# Substitutions in a minibinder against an Oscillospiraceae AP endonuclease

The target was an AP endonuclease from Oscillospiraceae: MSKITIKDTELDLDIYDADENERVQTAINKAKDALTGTGGQSTAGNIRDACHAVFECFNTIFGEGTDRKIFGDKCNLRDAMQAVFQLCNAVQGQRAEFEAETQQFMQKYSPNRATRRAKTEKK

The starting minibinder was: MSKMEKLQLRMKELEKELAETIAEFNKTMDEYNRGIDPVAKGIKGIYLLFEILDTLMQMTDVQIEEAKVAA

Folding the sequences together gives this model.
Amino acid sequence: MSKITIKDTELDLDIYDADENERVQTAINKAKDALTGTGGQSTAGNIRDACHAVFECFNTIFGEGTDRKIFGDKCNLRDAMQAVFQLCNAVQGQRAEFEAETQQFMQKYSPNRATRRAKTEKK
Amino acid sequence: MSKMEKLQLRMKELEKELAETIAEFNKTMDEYNRGIDPVAKGIKGIYLLFEILDTLMQMTDVQIEEAKVAA
Repeated sequence: MSKITIKDTELDLDIYDADENERVQTAINKAKDALTGTGGQSTAGNIRDACHAVFECFNTIFGEGTDRKIFGDKCNLRDAMQAVFQLCNAVQGQRAEFEAETQQFMQKYSPNRATRRAKTEKK
Repeated sequence: MSKMEKLQLRMKELEKELAETIAEFNKTMDEYNRGIDPVAKGIKGIYLLFEILDTLMQMTDVQIEEAKVAA
């Protein structure tokens, strides 16, 4: 189980787990739909709607109440943006770890002698 | 183009659009200190972050599929 940090909250995410992957994809689609409908209100109303889209995203992925752990009782647009940015970084980090592990496995089971000889310029 | 190469191009496009939107958001935040509302740019920024996240998840799907073929 991979730990990630969103603002000051530690959470568990593994995008290679089938159930967690599905929840992330569901959360993304719901958030995009909610954000598409945001607008045409007071400034505070639009901020609240956008923040609530983000809050629901985190609750869908990590469980009910996660939004309160991360955001407290505040509807702050910058905090919401920061949290989503950190989620993107966490996912990219897990992808990078998977790629590195795959590369190490391929190195161990696929001798790289031909590539090394070409690099030494035999001609 | 391969599926991964199409997704990589998509990521480049999204990152460029996000950078432009954040620059406008920051510029509008300076104007907000003078009474101009930056909220629309902030909301667009959040939407673009979800587009990036969606693309990362698609790249994860391709990554998994490529690992199966290599095995």

Nothing here was measured in a binding experiment: all structures and outcomes are computed predictions.

## Round 1: Leu53Gln, Leu56Glu

With Leu53Gln and Leu56Glu in its second helix, the binder ranked lower than the starting design, which remained the incumbent. Gln53 kept leucine's contacts with the target's Ile28, Leu87, Cys88 and Val91. Glu56 left target Cys88, stayed against Val91 and Gln92, and formed a salt bridge with Arg95. Placing polar groups against hydrophobic side chains probably cost more than the bridge returned, though neither substitution was tested alone.

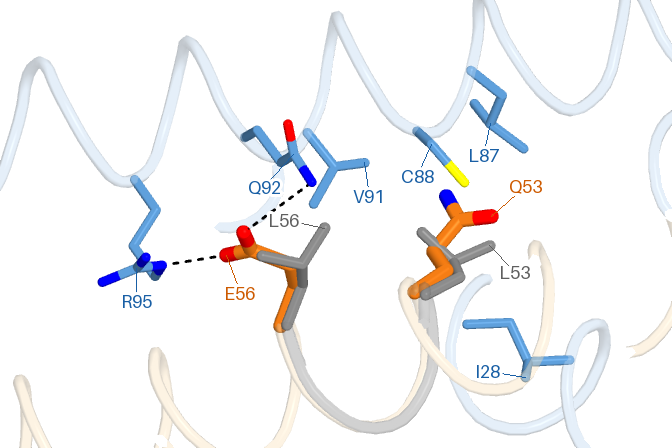
Leu53Gln and Leu56Glu, with old side chains in gray, new ones in orange, and target Ile28, Leu87, Cys88, Val91, Gln92 and Arg95 in blue. Only one of the repeated predictions is pictured each time, with dashes for its possible hydrogen bonds; the discussion ignores those that don't recur across predictions.

## Round 2: Tyr32Leu, Ile46Leu

Tyr32Leu in the first helix and Ile46Leu in the second were together predicted to be neutral, and were not kept. Position 32 had no stable target contact either way. Leu46 retained isoleucine's partners, target Leu35, Leu77 and Met81, and added Ala50, Val54 and Val84. Isoleucine may already have filled this hydrophobic patch well enough.

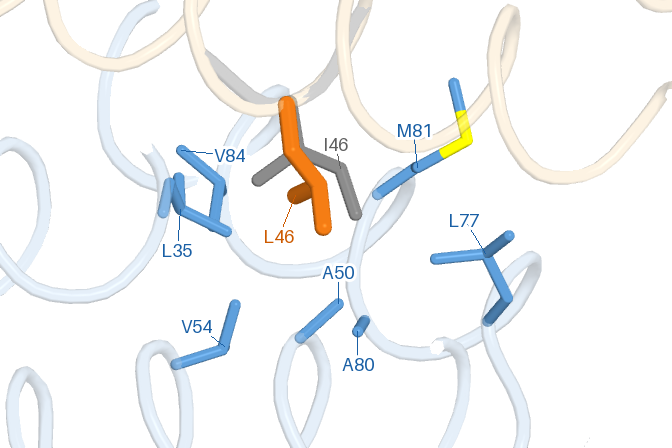
Ile46Leu among target Leu35, Ala50, Val54, Leu77, Met81 and Val84.

## Round 3: Phe50Leu, Leu53Asp

Combining Phe50Leu and Leu53Asp, midway along the second helix, gave a predicted loss, so the incumbent stayed. The smaller Leu50 held on to target Ala31, Lys32 and Val84 but no longer reached Leu35, Val54 or Cys57. Asp53 lost target Leu87 and Val91 and put a charge beside Ile28. Stripping water from a carboxylate is costly, which makes Asp53 a plausible cause, but the reduced packing at position 50 may have contributed.

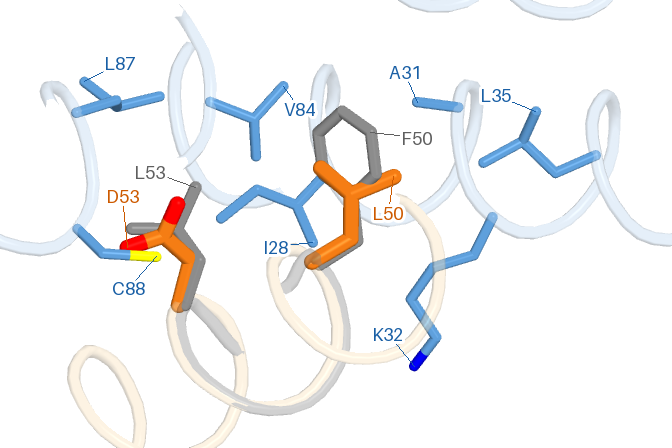
Phe50Leu and Leu53Asp with target Ile28, Ala31, Lys32, Leu35, Val84, Leu87 and Cys88.

## Round 4: Arg34Lys, Ile46Leu

Arg34Lys in the first helix, paired with Ile46Leu, left the ranking about the same and was not adopted. Neither residue at position 34 engaged the target steadily. Leu46 again extended to target Ala50, Val54 and Val84, and again the wider packing brought no evident advantage.

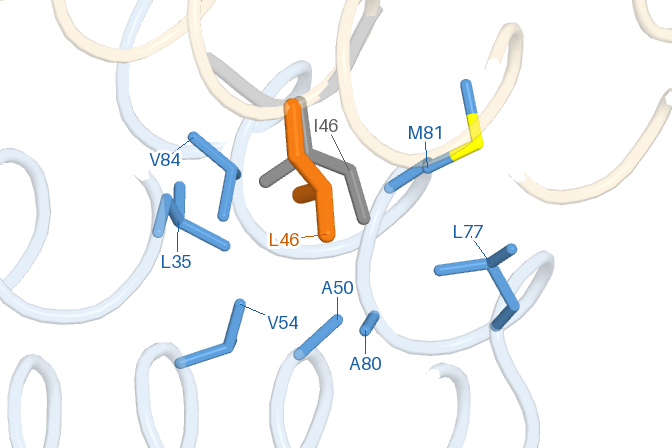
Ile46Leu beside target Leu35, Ala50, Val54, Leu77, Met81 and Val84.

## Round 5: Arg10Lys, Val39Thr

The design carrying Arg10Lys in the first helix and Val39Thr early in the second ranked higher and became the incumbent. Position 10 made no lasting contact before or after. Val39 had rested on target Thr43 and Ile47, whereas Thr39 lay against Asn46. Threonine resembles valine in shape but carries a hydroxyl, which may suit this partly polar spot, although the gain cannot be assigned to either substitution alone.

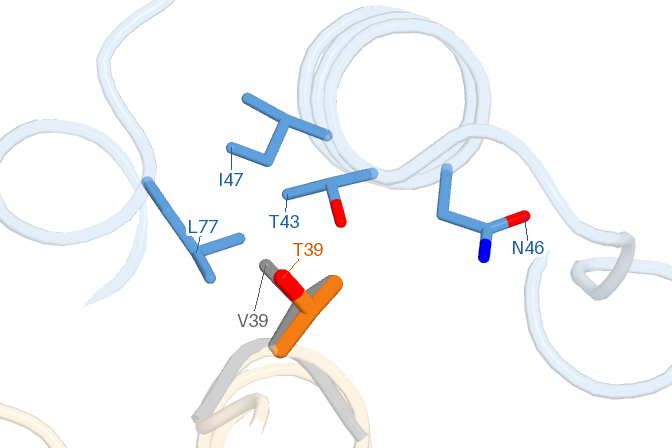
Val39Thr near target Thr43, Asn46, Ile47 and Leu77.

## Round 6: Met29Asp

Met29Asp, in the first helix, was predicted to be beneficial and was carried forward. Met29 had only grazed target Arg78, and Asp29 had no stable partner. Elsewhere, binder Asn26 gained a hydrogen bond to Arg78, binder Glu51 met target Lys32, and binder Thr39 moved from target Asn46 to Thr43. The benefit may therefore have been indirect, since the aspartate's own contacts did not explain it.

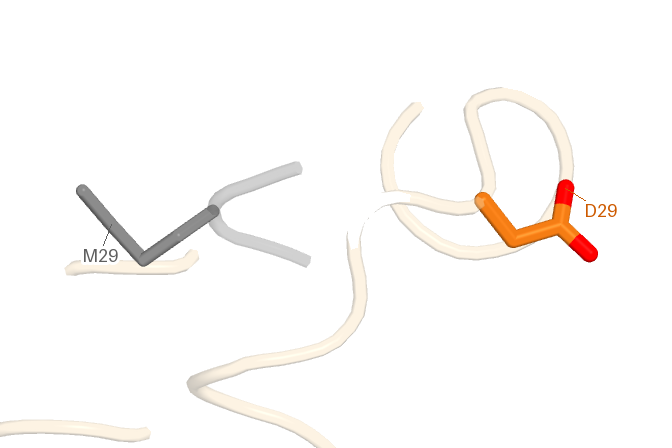
Met29Asp, with the old binder overlaid on the new pose and no target residue near enough to draw.

## Round 7: Leu53Thr, Leu56Tyr, Met57Val

The second-helix substitutions Leu53Thr, Leu56Tyr and Met57Val were expected to make a weaker binder and were dropped. Thr53 lost target Leu87, and Tyr56 lost Val91 and Arg95. Val57 kept target Gln25 but gave up Ile15, Asn21 and Val24. Threonine and valine are short and branch close to the backbone, so they probably reached less deeply and supported the helix less well than the residues they replaced.

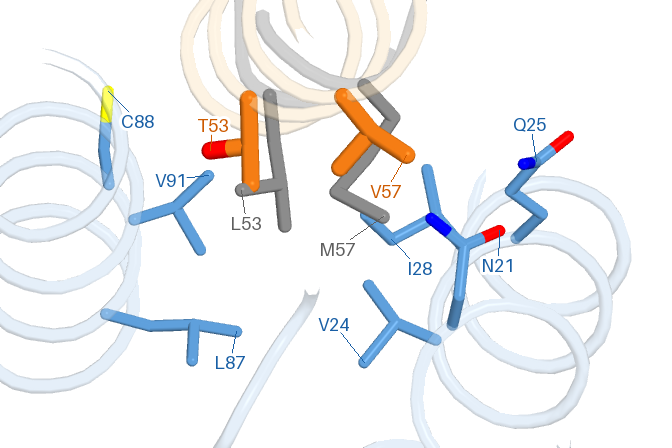
Leu53Thr and Met57Val with target Asn21, Val24, Gln25, Ile28, Leu87, Cys88 and Val91.

## Round 8: Asp29Met, Thr55Ile, Glu66Met

Asp29Met, together with Thr55Ile and Glu66Met in the second helix, produced a predicted gain and a new incumbent. The restored Met29 now lay against target Met81, while positions 55 and 66 remained without steady contacts. Binder Asp61 gained a hydrogen bond to target Asn21. Meanwhile, binder Phe25 left target Arg78 and Met81, and Asn26 lost its bond to Arg78.

The hydrophobic contact between the methionines may have helped. However, removing Met29 had been favorable in round 6, so its value may depend on context, or the gain may have come from the other substitutions.

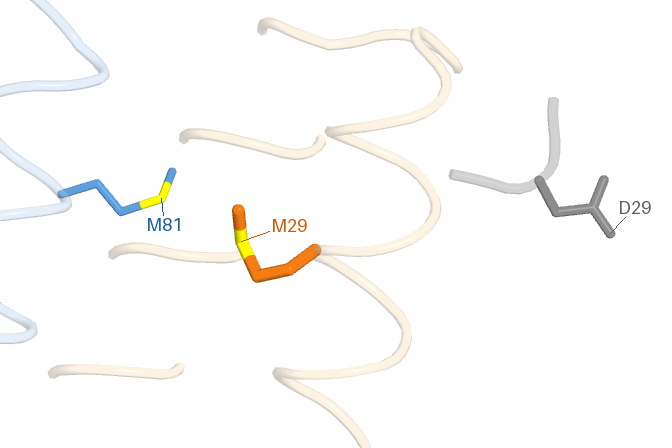
Asp29Met beside target Met81, with the old binder overlaid on the new pose.

## Round 9: Tyr47Glu, Phe50Ile, Ala67Leu

Tyr47Glu, Phe50Ile and Ala67Leu, spread along the second helix, were predicted to be harmless as a set but were not kept. Glu47 retained target Leu35 and lost Lys32, and Ile50 touched only Ala31. In return, Leu67 reached target Thr102 as well as Phe98, and binder Glu51 formed a salt bridge with Lys32. These gains may have offset the losses, or the ring at position 50 mattered less than its broad packing suggested.

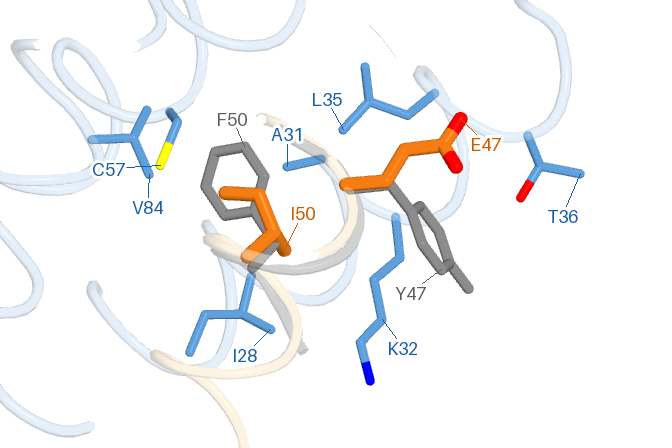
Phe50Ile and Tyr47Glu with target Ile28, Ala31, Lys32, Leu35, Thr36, Cys57 and Val84.

## Round 10: Phe50Trp, Thr60Arg

With Phe50Trp and Thr60Arg in the second helix, the design ranked about level with the incumbent, which stayed. Trp50 exchanged target Lys32, Leu35 and Val54 for Ala27, Ile28 and Leu87, suggesting room for a larger ring. Arg60 kept threonine's contacts with target Ile15 and Tyr16, adding a hydrogen bond to the Ile15 backbone and a contact with Arg95. Binder Leu56 lost Arg95, so the overall trade may have been even.

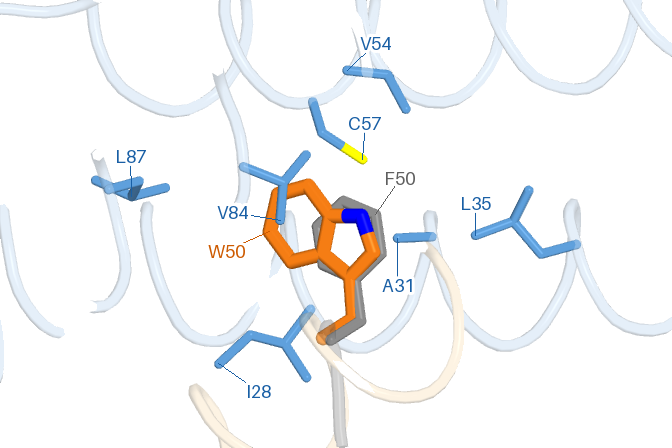
Phe50Trp among target Ile28, Ala31, Leu35, Val54, Cys57, Val84 and Leu87.

## Round 11: Gly42Ala, Ile46Leu, Asp61Asn

Gly42Ala, Ile46Leu and Asp61Asn, all in the second helix, were predicted to be neutral and were set aside. Ala42 settled against target Leu77, which glycine had only brushed, while Leu46 traded Leu77 for Ala50, Val54 and Val84. Asn61 kept the hydrogen bond to target Asn21 but lost the one to Gln25. A negative charge at position 61 thus appeared dispensable in this combination.

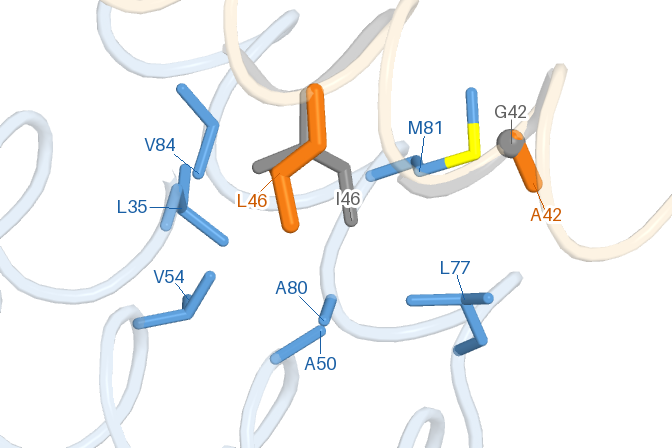
Ile46Leu and Gly42Ala with target Leu35, Ala50, Val54, Leu77, Met81 and Val84.

## Round 12: Asp61Glu

On its own, Asp61Glu made no appreciable difference to the ranking and was not retained. The longer side chain lost the hydrogen bonds to target Asn21 and Gln25, and binder Met57 also slipped off Gln25. Those bonds probably contributed little, as often happens when water can satisfy the same groups.

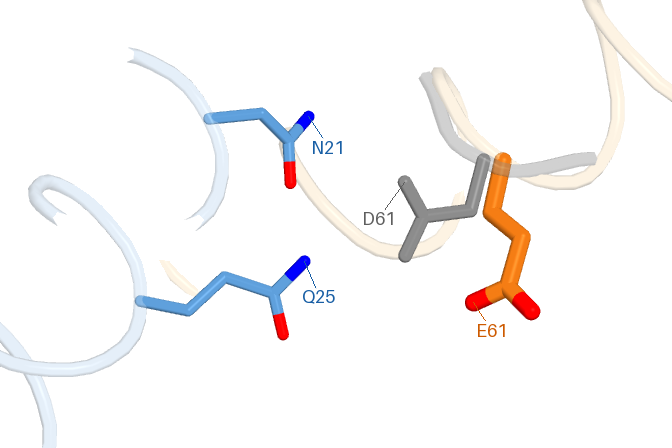
Asp61Glu near target Asn21 and Gln25.

## Round 13: Tyr47Glu, Met57His, Ile64Val

Neither a gain nor a loss was predicted for Tyr47Glu, Met57His and Ile64Val in the second helix, so the incumbent stood. Glu47 again kept target Leu35 without Lys32, and Val64 stayed on Tyr16. His57 lost target Ile15 but lay against Val24 and Ile28 and hydrogen bonded to Asn21 and Gln25. A ring offering both packing surface and polar atoms seemed able to stand in for methionine at this mixed site.

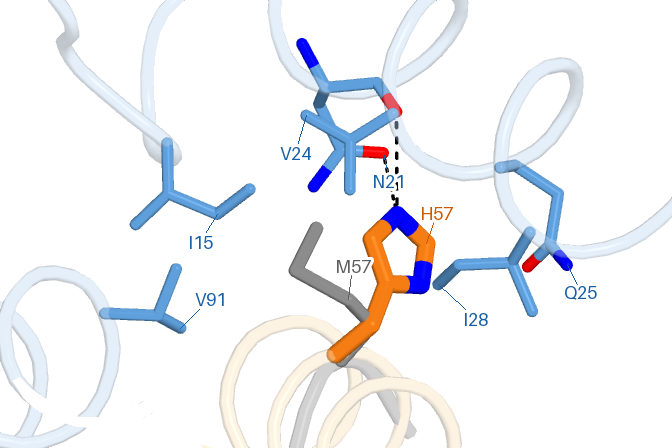
Met57His with target Ile15, Asn21, Val24, Gln25, Ile28 and Val91.

## Round 14: Thr39Val, Gly45Ala, Ile55Thr

The second-helix set Thr39Val, Gly45Ala and Ile55Thr was predicted to be harmless, and the incumbent was unchanged. Val39 regained target Ile47 alongside Thr43, Ala45 made a new contact with Met81, and position 55 still had no stable partner. Since this undid earlier accepted substitutions, either Thr39 and Ile55 mattered little here or the added packing compensated.

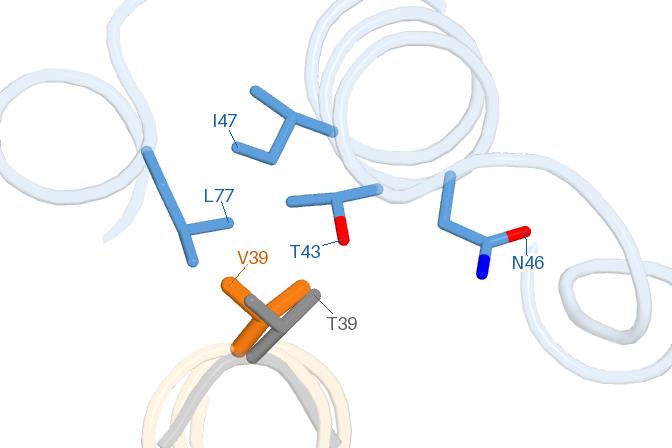
Thr39Val near target Thr43, Asn46, Ile47 and Leu77.

## Round 15: Tyr32Glu, Met57Asn, Asp61Thr

Tyr32Glu in the first helix, with Met57Asn and Asp61Thr in the second, was predicted to be deleterious and was discarded. Glu32 lost tyrosine's faint contacts with target Arg78 and Met81, and Thr61 only skimmed Asn21. Asn57 hydrogen bonded to target Asn21 and Gln25 but gave up methionine's packing, including that against Ile15 and Val24. Because losing the Asp61 bonds had been tolerated in round 12, the missing packing at position 57 is a likely cause, though it was not isolated.

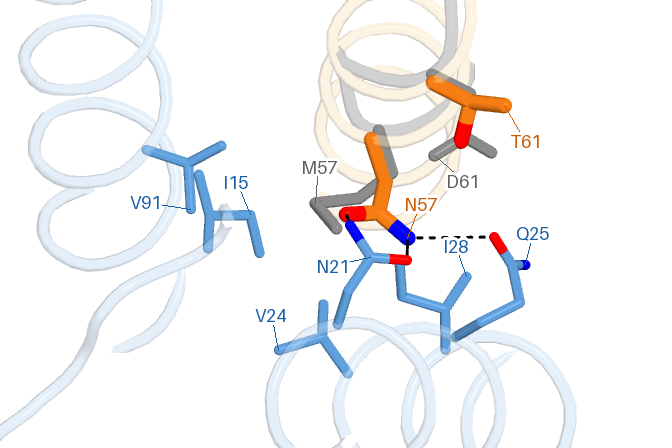
Met57Asn and Asp61Thr with target Ile15, Asn21, Val24, Gln25, Ile28 and Val91.

## Round 16: Ile64Met

Ile64Met, late in the second helix, ranked alongside the incumbent and was not taken up. Both side chains leaned on target Tyr16, which apparently accepted either hydrophobic shape. Binder Asp61 lost its hydrogen bond to target Asn21, again at no evident cost.

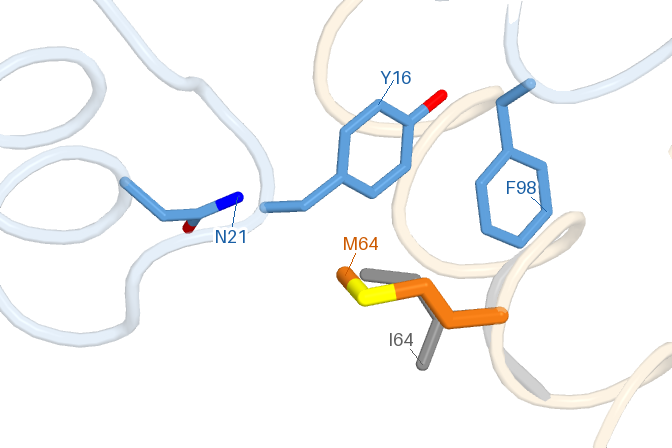
Ile64Met beside target Tyr16, Asn21 and Phe98.

## Round 17: Phe50Tyr, Glu51Asp, Ala67Trp

Phe50Tyr, Glu51Asp and Ala67Trp in the second helix were predicted to be neutral, leaving the incumbent in place. Tyr50 kept most of phenylalanine's neighbors, exchanging target Val54 for Ile28. Asp51 formed a salt bridge with target Lys32, which Glu51 had scarcely reached, and Trp67 met Phe98 just as alanine had. The extra bulk and charge pairing seemed to add little overall.

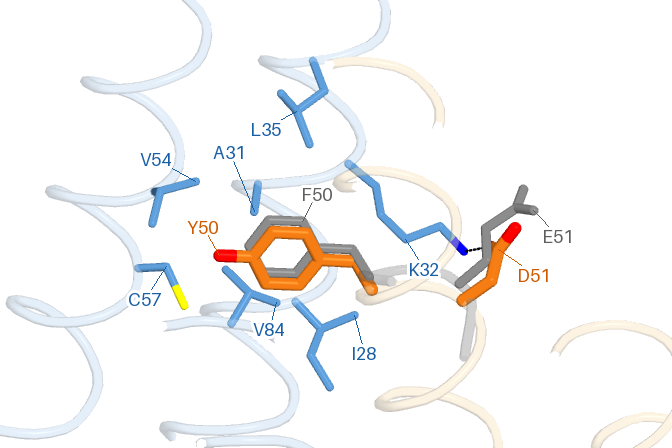
Phe50Tyr and Glu51Asp with target Ile28, Ala31, Lys32, Leu35, Val54, Cys57 and Val84.

## The final design

The best design was the one from round 8: MSKMEKLQLKMKELEKELAETIAEFNKTMDEYNRGIDPTAKGIKGIYLLFEILDILMQMTDVQIEMAKVAA

It ranked far higher than the start, and its interface was predicted with confidence. It carried Arg10Lys, Val39Thr, Thr55Ile and Glu66Met, with position 29 back at methionine. Of the changed residues, only Thr39 steadily touched the target, so direct contacts explained little of the improvement.

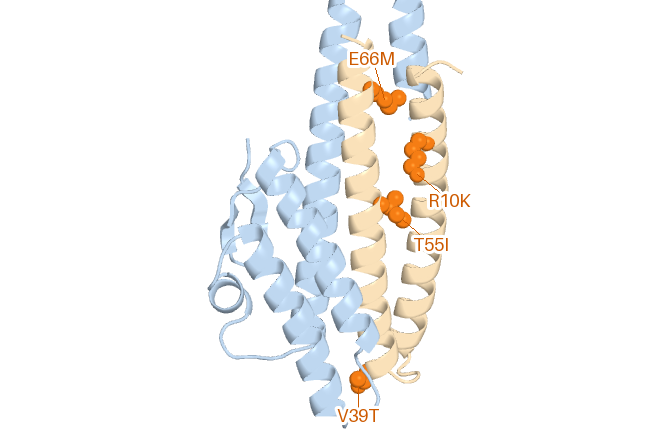
The final complex, with the target in pale blue, the binder in pale orange and side chains that differ from the start as orange spheres.

## What this target wants from a binder

The predictions favored a helix with a long hydrophobic face, built on binder positions 43, 46, 49, 50, 53, 56 and 57. Leu53 sat among target Ile28, Leu87, Cys88 and Val91, with Leu56 alongside. Every design that replaced either leucine ranked lower, although neither was changed alone. Position 57 did best with a side chain that reached target Val24, whether methionine or histidine. Binder Ile43 and Leu49 were never varied, so only their contacts speak for them.

Other binder positions were more permissive. Position 46 took isoleucine or leucine, and position 50 took phenylalanine or, alongside other substitutions, tyrosine, tryptophan or isoleucine. Positions 64 and 67 accepted hydrophobic side chains of several sizes against target Tyr16 and Phe98, and position 39 accommodated threonine or valine.

The predictions argued against polar or charged residues in place of the leucines at 53 and 56, and against short side chains at 57. Designs that added salt bridges to target Lys32 or Arg95 ranked no higher, so the favored approach is to preserve the central hydrophobic packing before adding polar contacts around it.